# Reading an Antibody Interface on a Nucleotidyltransferase Domain

The target is a polymerase beta nucleotidyltransferase domain-containing protein from Bacteria, and the binder is an antibody Fv, a heavy variable domain (H:) paired with a light one (L:). Everything below is computed: no laboratory affinity measurement supports any statement about binding, so each one is a prediction, and the structures are models too.

Target sequence: MRPPISNEVVDQEIGKAVDFLSHWPGVRRIWLFGSAAKGRRLDWRSDLDFAVEGMSSNERYRAWSELDERMRIPIDLVLLETADPAVRAEVLRWGKLLYEA

Starting design, heavy then light chain: VH: DVQLQESGPSLVKPSQTLSLTCSVTGDSITSDRWSWIRKFPGNRLEYMGYVSYGEYAYYNPSLKSRISITRDTSKNQYYLDLNSVTTEDTATYYCANYAGLYWGQGTLVTVSA VL: DIVLTQSPATLSVTPGNSVSLSCRASQSIDIPPHWYQQKSHESPRLLIKYASELMSGIPSRFSGSGSGTDFTLSINSVETEDFGMYFCQQKQKNSATFGGGTKLEIK

Here is the predicted structure of the unmutated complex.
Amino acid sequence: MRPPISNEVVDQEIGKAVDFLSHWPGVRRIWLFGSAAKGRRLDWRSDLDFAVEGMSSNERYRAWSELDERMRIPIDLVLLETADPAVRAEVLRWGKLLYEA
Amino acid sequence: DVQLQESGPSLVKPSQTLSLTCSVTGDSITSDRWSWIRKFPGNRLEYMGYVSYGEYAYYNPSLKSRISITRDTSKNQYYLDLNSVTTEDTATYYCANYAGLYWGQGTLVTVSA
Amino acid sequence: DIVLTQSPATLSVTPGNSVSLSCRASQSIDIPPHWYQQKSHESPRLLIKYASELMSGIPSRFSGSGSGTDFTLSINSVETEDFGMYFCQQKQKNSATFGGGTKLEIK
Repeated sequence: MRPPISNEVVDQEIGKAVDFLSHWPGVRRIWLFGSAAKGRRLDWRSDLDFAVEGMSSNERYRAWSELDERMRIPIDLVLLETADPAVRAEVLRWGKLLYEA
Repeated sequence: DVQLQESGPSLVKPSQTLSLTCSVTGDSITSDRWSWIRKFPGNRLEYMGYVSYGEYAYYNPSLKSRISITRDTSKNQYYLDLNSVTTEDTATYYCANYAGLYWGQGTLVTVSA
Repeated sequence: DIVLTQSPATLSVTPGNSVSLSCRASQSIDIPPHWYQQKSHESPRLLIKYASELMSGIPSRFSGSGSGTDFTLSINSVETEDFGMYFCQQKQKNSATFGGGTKLEIK
């Protein structure tokens, strides 16, 4: 039986992601969204979903890949400026703001 | 300096489970994700999957029903179990960290009656 | 499913000449592929990340390029130590696959 991901581990991973993304050139704001932002307990198939504002659109894939290699939990990374309207609305309405420059 | 070493049997019979161990030194296995990759006799590489903390794992869909990757943090080891093997599972098996920076030397496993 | 097709399967070259190895993705990929070298009796070695970024310690005669679906590994003035297998790898969210490989051998 596989236990759920502990809240301490999730918080550590969120902290790593914020530390990494906040030092990426141009990043002004960072949100957590999706299941973790809604307070759902993460399990072994869950992702951490991050949105950022200010990153150049041609850098998203590299930022994701570099962050993913540092993380113990799989992650998603979206740019708020280019996200689908539904995703953008979810982030702005239900997301947790983690960082603002 | 991080080092990885594969160990296990070199010969497995069809229908049995192939079980391998990767021993990691120079870093704690709790700090990274850890992969298995195999190389077939035709020089084709296949990414098999990885394991992380809390026994979280990713498996290649082509292997999903047969593969298990687990770890033992007290021994600083992680493991591959591949069930119901056939001769087509004959390959050199490698352990590596998720980023692909550190690799074991590989171990040849032959599946033969 | 993202399939990487490498060509040619085998490339014979005289040391000192230059070569290019092709990797084509079945669809456009967000994260450009990585390149690995595997010499005889050795483990794979990461050469290039993100199509074009050389890893530390890799000789400058290696370079990579490409975008979309078409990617190339180039070796200027091949040396005898360069013979072996070359693999491209794509690594997207929930997907990691290798190309079929190109064997670089002495002519």

Residues are numbered sequentially along each chain. The starting design sits across a target helix that runs through Arg60, Trp64, Glu66 and Glu69, and over the loop that follows it, from Met71 to Pro74. It also reaches the target's N-terminal stretch, near Ile5, and the loop around Trp44.

The surface is strongly charged, and the binder answers in kind. On the heavy chain, H:Arg33 forms a salt bridge with target Asp68. On the light chain, L:Lys49, L:Lys91 and L:Lys93 pair with target acids, while L:Glu53 pairs with target Arg62. Between these charges lie tyrosines and small side chains: H:Tyr53 and H:Tyr56 in CDR-H2, H:Tyr98 in CDR-H3 and L:Tyr50 in CDR-L2. Each step below makes one or two substitutions in the working design, meaning the best design so far, and compares the result with it.

## CDR-H1 and the acidic end of the helix

Step 1 is H:Arg33Met. Against the target, the Arg33Met form is predicted to perform far worse than the working design, which stays as it is. Before the change, H:Arg33 forms a salt bridge with target Asp68, and its side chain hydrogen-bonds to the backbone of Asp68 and Met71. With methionine, the model does not settle on a reliable placement, so no new contacts can be read. A likely reason is charge: methionine is of fair length but neutral, and cannot pair with an aspartate.

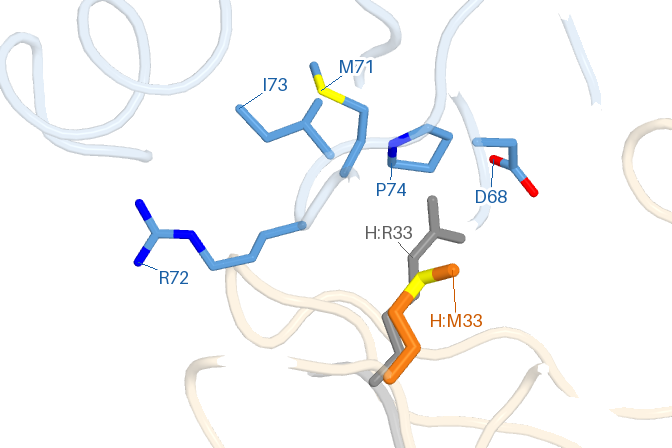
H:Arg33Met laid onto the earlier design's pose, with the old side chain gray, the new one orange, and target residues including Asp68, Met71 and Arg72 blue. These views use one predicted model apiece and draw its polar contacts as dashes; the text follows the consensus of the predictions, so the two can differ.

Step 2 returns to the same position with H:Arg33Glu. Binding-wise, the Arg33Glu variant is predicted to be impaired, and the substitution is not kept. The same salt bridge and backbone hydrogen bonds are at stake, and again the modelled position of the new side chain is too uncertain to interpret. The probable problem is repulsion, since glutamate places a negative charge where the target already has Asp68 and Glu69.

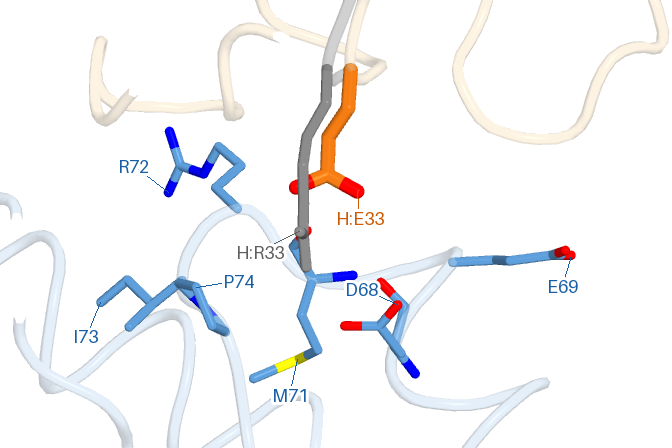
H:Arg33Glu laid onto the earlier design's pose, near target Asp68, Glu69, Met71 and Arg72.

## CDR-L1 and CDR-L3 along the helix

Step 3 moves to the light chain and makes two substitutions, L:Ile31Pro/Gln92Lys. With Ile31Pro/Gln92Lys, the hold of the binder on the target is predicted to loosen greatly, and the working design is unchanged. In CDR-L1, L:Ile31 lies against target Tyr61, Trp64 and Ser65, a mostly hydrophobic patch. In CDR-L3, L:Gln92 has only a marginal contact with Trp64. Neither new side chain is placed with confidence. Proline restricts the backbone and could disturb the loop, but the two changes came together, so the loss cannot be assigned to either.

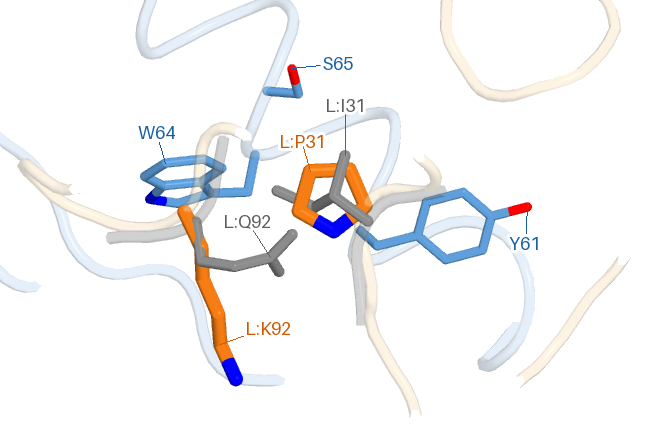
L:Ile31Pro/Gln92Lys laid onto the earlier design's pose, near target Tyr61, Trp64 and Ser65.

## CDR-H2 over the Arg72 loop

Step 4 is H:Tyr53Thr. Against the target, the Tyr53Thr form is predicted to perform better than the working design, and it is carried forward. H:Tyr53 rests on target Ile5, Val9 and Arg72; the threonine gives up Ile5 but keeps the other two. Nearby, the backbone of H:Glu55 gains a hydrogen bond to target Arg2, and the side chain of H:Tyr56 gains one to the backbone of Trp44. On the light chain, L:Ile31 loses its contact with Tyr61. One inference is that a smaller side chain at 53 leaves its neighbours freer to find polar partners.

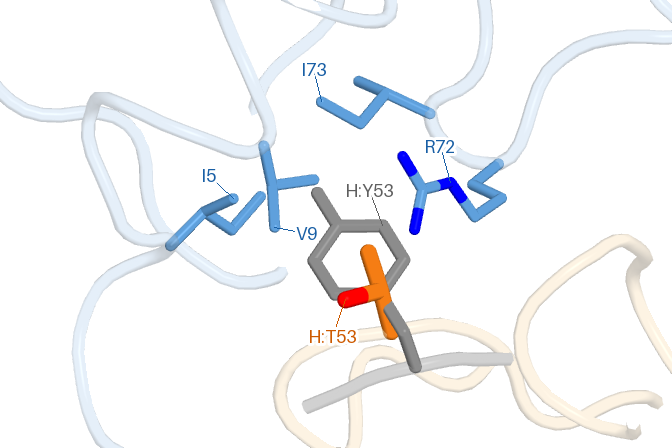
H:Tyr53Thr in CDR-H2, near target Ile5, Val9, Arg72 and Ile73.

Step 5, made on the threonine design, is H:Ser52Gly. Binding-wise, the Ser52Gly variant is predicted to be impaired, so serine stays. The side chain of H:Ser52 hydrogen-bonds to the backbone of target Arg72; glycine has no side chain to do this and makes no lasting contact with the target. The neighbours shift as well. H:Thr53 exchanges Val9 for Ile5, and the hydrogen bonds that H:Glu55 and H:Tyr56 gained in the previous step disappear. The lost serine hydroxyl is the simplest explanation.

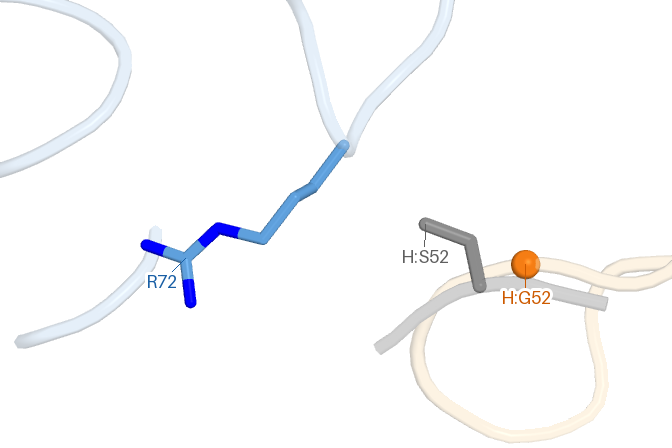
H:Ser52Gly in CDR-H2, near target Arg72.

## CDR-H3 and CDR-L1 on the two sides of the helix

Step 6 is H:Tyr98Trp. With Tyr98Trp, the hold of the binder on the target is predicted to tighten, and tryptophan joins the working design. In the design it replaces, H:Tyr98 packs against target Glu69. Tryptophan keeps that contact and adds a hydrogen bond to Asp68, while H:Thr53 drops its contact with Val9. Tryptophan is the larger aromatic and still carries a polar N-H group, so it may simply fill this acidic edge better. The inference is a modest one, because tyrosine was also modelled with a hydrogen bond to Asp68 in the starting design.

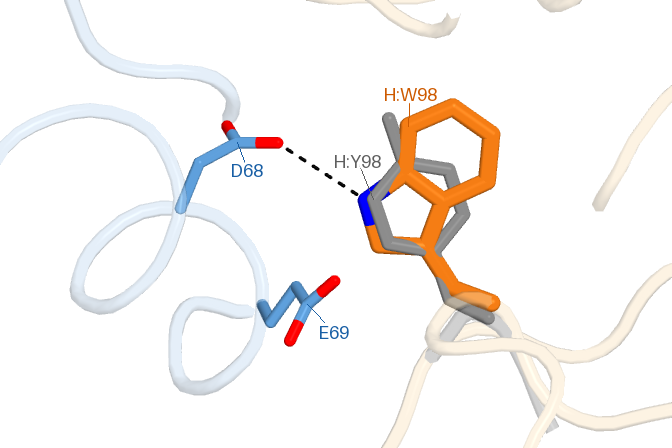
H:Tyr98Trp in CDR-H3, near target Asp68 and Glu69.

Step 7 again pairs two neighbouring substitutions, L:Asp30Glu/Ile31Val. Against the target, the Asp30Glu/Ile31Val form is predicted to perform better than the working design, and both changes are carried forward. L:Asp30 only grazes target Arg60 and Tyr61, whereas the glutamate forms a salt bridge with Arg60 and packs against Tyr61. L:Val31 keeps the contact with Trp64 but gives up Ser65. On the heavy chain, H:Glu55 now touches target Pro3. Glutamate has the same charge as aspartate on a longer side chain, which plausibly helps it reach the arginine; still, the pair was not separated, so valine's share is unknown.

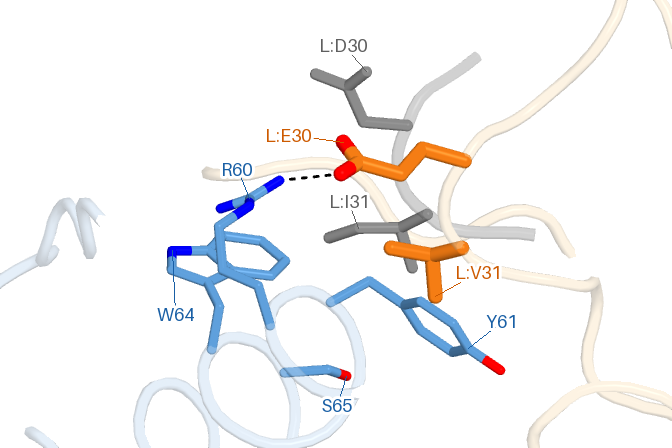
L:Asp30Glu/Ile31Val in CDR-L1, near target Arg60, Tyr61, Trp64 and Ser65.

## CDR-H2 and CDR-H3 side by side

Step 8 is H:Ser52Ala. Binding-wise, the Ser52Ala variant is predicted to be impaired, and serine stays once more. The hydrogen bond to the backbone of target Arg72 is gone, leaving alanine with only a faint contact there. Two neighbours suffer too: the backbone of H:Thr30 loses its own hydrogen bond to Arg72, and H:Glu55 loses Pro3. Alanine differs from serine only by the missing hydroxyl, which points to that group as the part that matters.

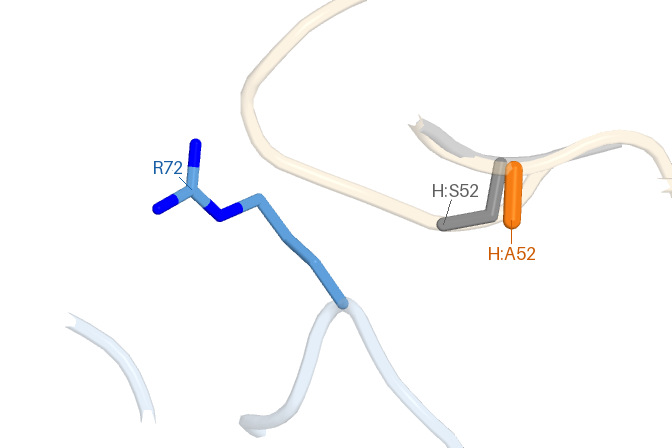
H:Ser52Ala in CDR-H2, near target Arg72.

Step 9 makes one substitution on each chain, H:Ala99Gly/L:Asn94His. With Ala99Gly/Asn94His, the hold of the binder on the target is predicted to loosen, and neither change is kept. H:Ala99 packs against target Glu69 in the working design, and glycine hardly reaches it. L:Asn94 has a slight contact with Pro74, and histidine turns this into real packing. H:Arg33 also gains Pro74, and H:Thr53 regains Val9. The added contacts evidently do not make up for whatever is lost, but this pair alone cannot say which substitution does the harm.

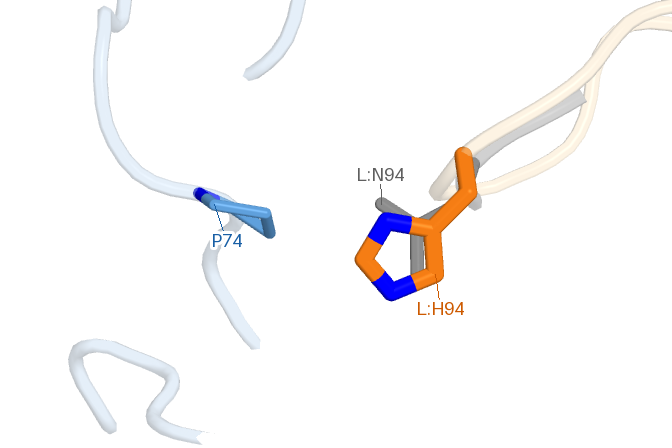
L:Asn94His in CDR-L3, near target Pro74.

Step 10 combines H:Gly54Trp with H:Trp98Tyr, the latter undoing the tryptophan of step 6. Against the target, the Gly54Trp/Trp98Tyr form is predicted to perform far worse than the working design, which is kept. The new H:Trp54 covers target Ile5, Arg72 and Ile73, where glycine had only grazed Pro3. H:Tyr98 keeps the hydrogen bond to Asp68 and packs against Glu69. Yet the hydrogen bonds from H:Thr30 and H:Ser52 to Arg72 vanish, as does the contact of H:Glu55 with Pro3. A bulky ring at 54 may crowd these neighbours, though the two substitutions are not separated.

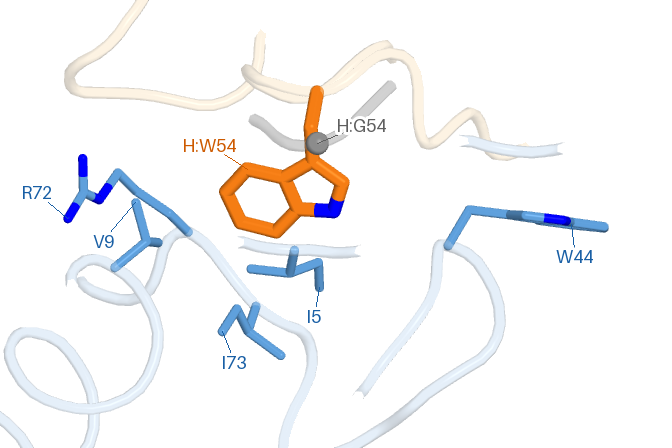
H:Gly54Trp in CDR-H2, near target Ile5, Val9, Trp44, Arg72 and Ile73.

Step 11 is H:Ala57Ile, at the far end of CDR-H2. Binding-wise, the Ala57Ile variant is predicted to be severely impaired, and alanine stays. H:Ala57 makes no steady contact with the target, while isoleucine packs against Arg2. Across the interface, L:Lys49 loses its salt bridge with target Glu66, and L:Glu53 comes close to that same glutamate, like charge facing like. A hydrophobic side chain against a charged arginine seems a poor exchange for a weakened charge network.

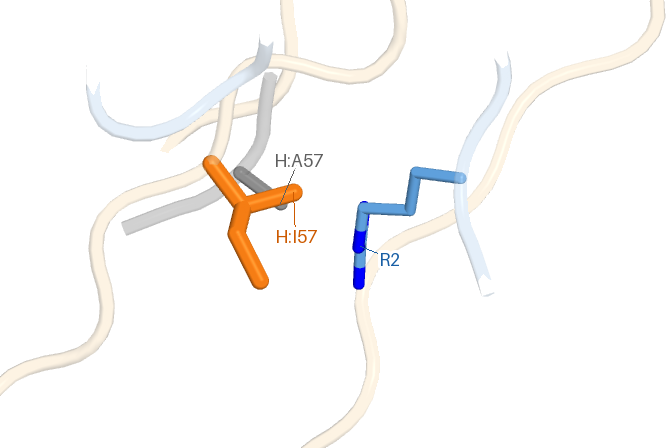
H:Ala57Ile in CDR-H2, near target Arg2.

Step 12 is H:Ser52Ala/Leu101Gln. With Ser52Ala/Leu101Gln, the hold of the binder on the target is predicted to loosen greatly, and neither change is kept. The alanine again loses the hydrogen bond to Arg72. H:Leu101, in CDR-H3, touches no target residue before or after the change. Elsewhere, L:Glu30 loses its salt bridge with Arg60 and L:Pro32 its contact with Tyr61, while L:Tyr50 gains a hydrogen bond to Glu69. Step 8 showed a smaller loss for the alanine alone, so the glutamine probably adds to the damage, perhaps because a polar side chain suits the loop's own packing less well.

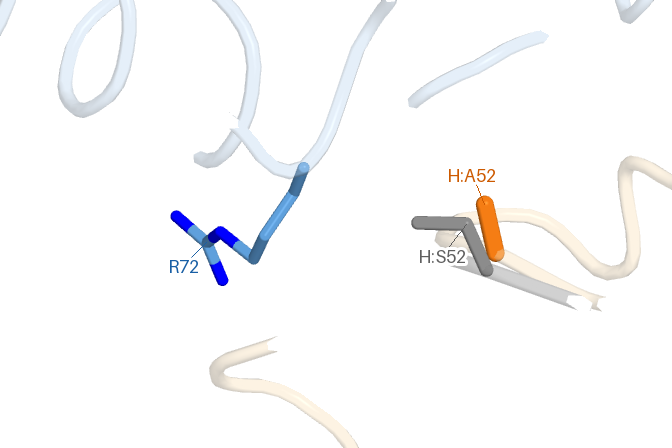
H:Ser52Ala, from the Ser52Ala/Leu101Gln variant, near target Arg72.

Step 13 is H:Ser52Ala/L:Gln92Gly. Against the target, the Ser52Ala/Gln92Gly form is predicted to perform worse than the working design, and both substitutions are dropped. The serine hydrogen bond is lost as before, and H:Tyr56 no longer touches Ile5. At L:92 little changes, since glutamine and glycine alike make only slight contact with Trp64. The alanine alone could account for this loss, so the glycine's effect stays open.

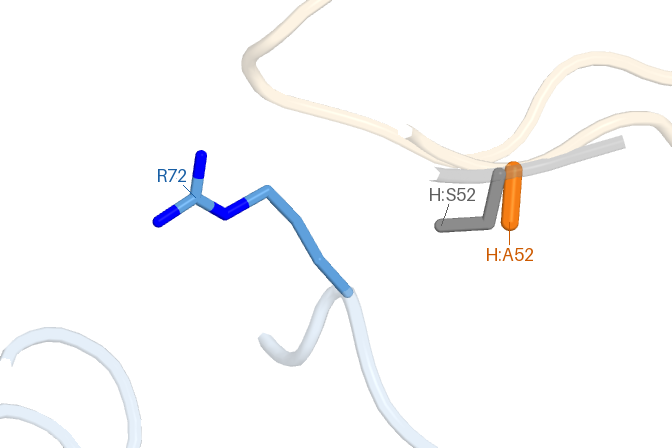
H:Ser52Ala, from the Ser52Ala/L:Gln92Gly variant, near target Arg72.

Step 14 tests H:Ala99Gly without a partner. Binding-wise, the Ala99Gly variant is predicted to be impaired, and alanine stays. As in step 9, the packing against target Glu69 shrinks to almost nothing. The glycine is therefore enough to cause a loss without the histidine. Losing the methyl group, and perhaps gaining flexibility in the loop, is a reasonable explanation.

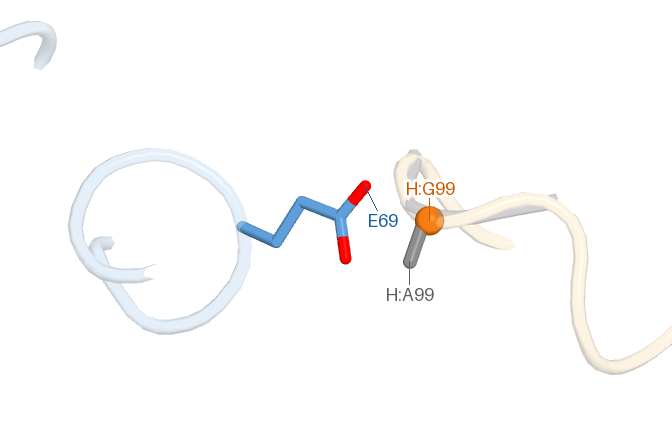
H:Ala99Gly in CDR-H3, near target Glu69.

## CDR-H1 and CDR-H2 around Arg72

Step 15 is H:Arg33Asn. With Arg33Asn, the hold of the binder on the target is predicted to loosen greatly, and arginine stays. In the working design H:Arg33 has its salt bridge with Asp68, its hydrogen bonds to the backbone of Asp68 and Met71, and packing against Arg72. The asparagine has no dependable modelled position. It is polar but short and uncharged, so polarity without a positive charge is apparently not enough.

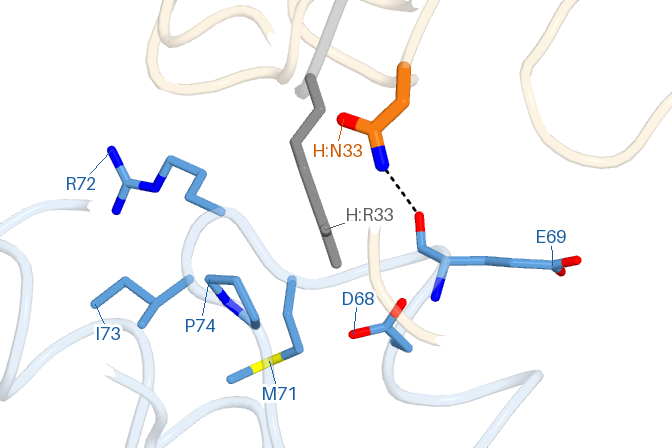
H:Arg33Asn laid onto the earlier design's pose, near target Asp68, Glu69, Met71 and Arg72.

Step 16 is H:Ser52Tyr. Against the target, the Ser52Tyr form is predicted to perform worse than the working design, and serine is retained. Tyrosine does find partners: it hydrogen-bonds to the backbone of Trp44 and packs against Ile73 and Pro74. In exchange, the hydrogen bond to the backbone of Arg72 is lost, H:Glu55 leaves Pro3, and L:Glu30 loses its salt bridge with Arg60. The likely lesson is that new contacts from a large side chain do not replace a small, well-placed polar one.

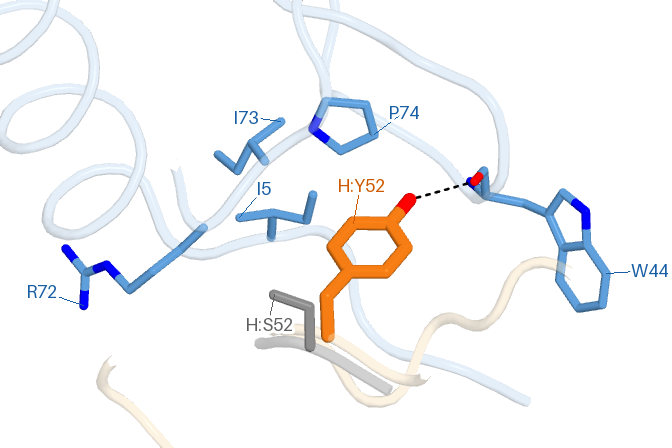
H:Ser52Tyr in CDR-H2, near target Ile5, Trp44, Arg72, Ile73 and Pro74.

## The whole interface

The best design overall is the one reached at step 7. It carries H:Tyr53Thr, H:Tyr98Trp and L:Asp30Glu/Ile31Val, and is predicted to bind far better than the starting design.

Final design, heavy then light chain: VH: DVQLQESGPSLVKPSQTLSLTCSVTGDSITSDRWSWIRKFPGNRLEYMGYVSTGEYAYYNPSLKSRISITRDTSKNQYYLDLNSVTTEDTATYYCANWAGLYWGQGTLVTVSA VL: DIVLTQSPATLSVTPGNSVSLSCRASQSIEVPPHWYQQKSHESPRLLIKYASELMSGIPSRFSGSGSGTDFTLSINSVETEDFGMYFCQQKQKNSATFGGGTKLEIK

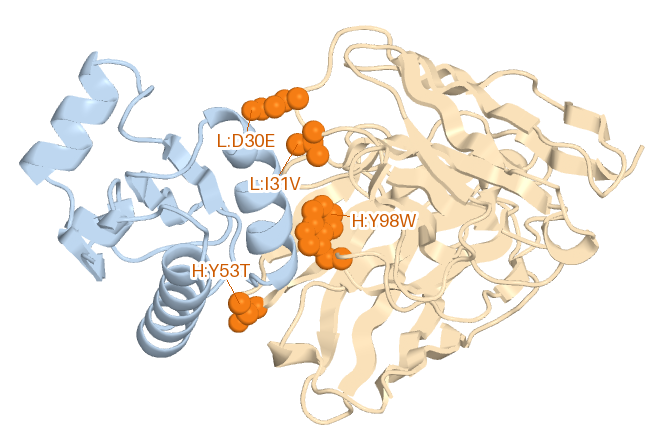
The whole final complex, with the target pale blue, the binder pale orange, and the side chains that differ from the start shown as orange spheres.

## What this target wants from a binder

The predictions favor a binder that matches the target's charges and stays compact over the Arg72 loop. At H:33 they favor arginine, facing target Asp68; a neutral, an acidic and a short polar replacement all lose. At H:52 they favor serine, whose small hydroxyl reaches the backbone of Arg72; glycine, alanine and tyrosine each fall short. Next to it, threonine is preferred to tyrosine at H:53.

In CDR-H3, tryptophan is favored over tyrosine at H:98, beside Asp68 and Glu69, and alanine over glycine at H:99. In CDR-L1, glutamate at L:30 with valine at L:31 is favored as a pair, with the salt bridge to Arg60 as the likely but unproven contributor. The light chain's lysines at 49, 91 and 93, and its glutamate at 53, complement the target's charges in the model, but no step tests them.

What to avoid is removing the positive charge at H:33, trimming or enlarging H:52, and placing isoleucine at H:57. Tryptophan at H:54, proline at L:31 and glutamine at H:101 also look unwise, with less certainty, because each was tried only alongside another substitution. The broader lesson is that added contacts do not guarantee better predicted binding: several losing variants gained some, but gave up polar or charged contacts elsewhere.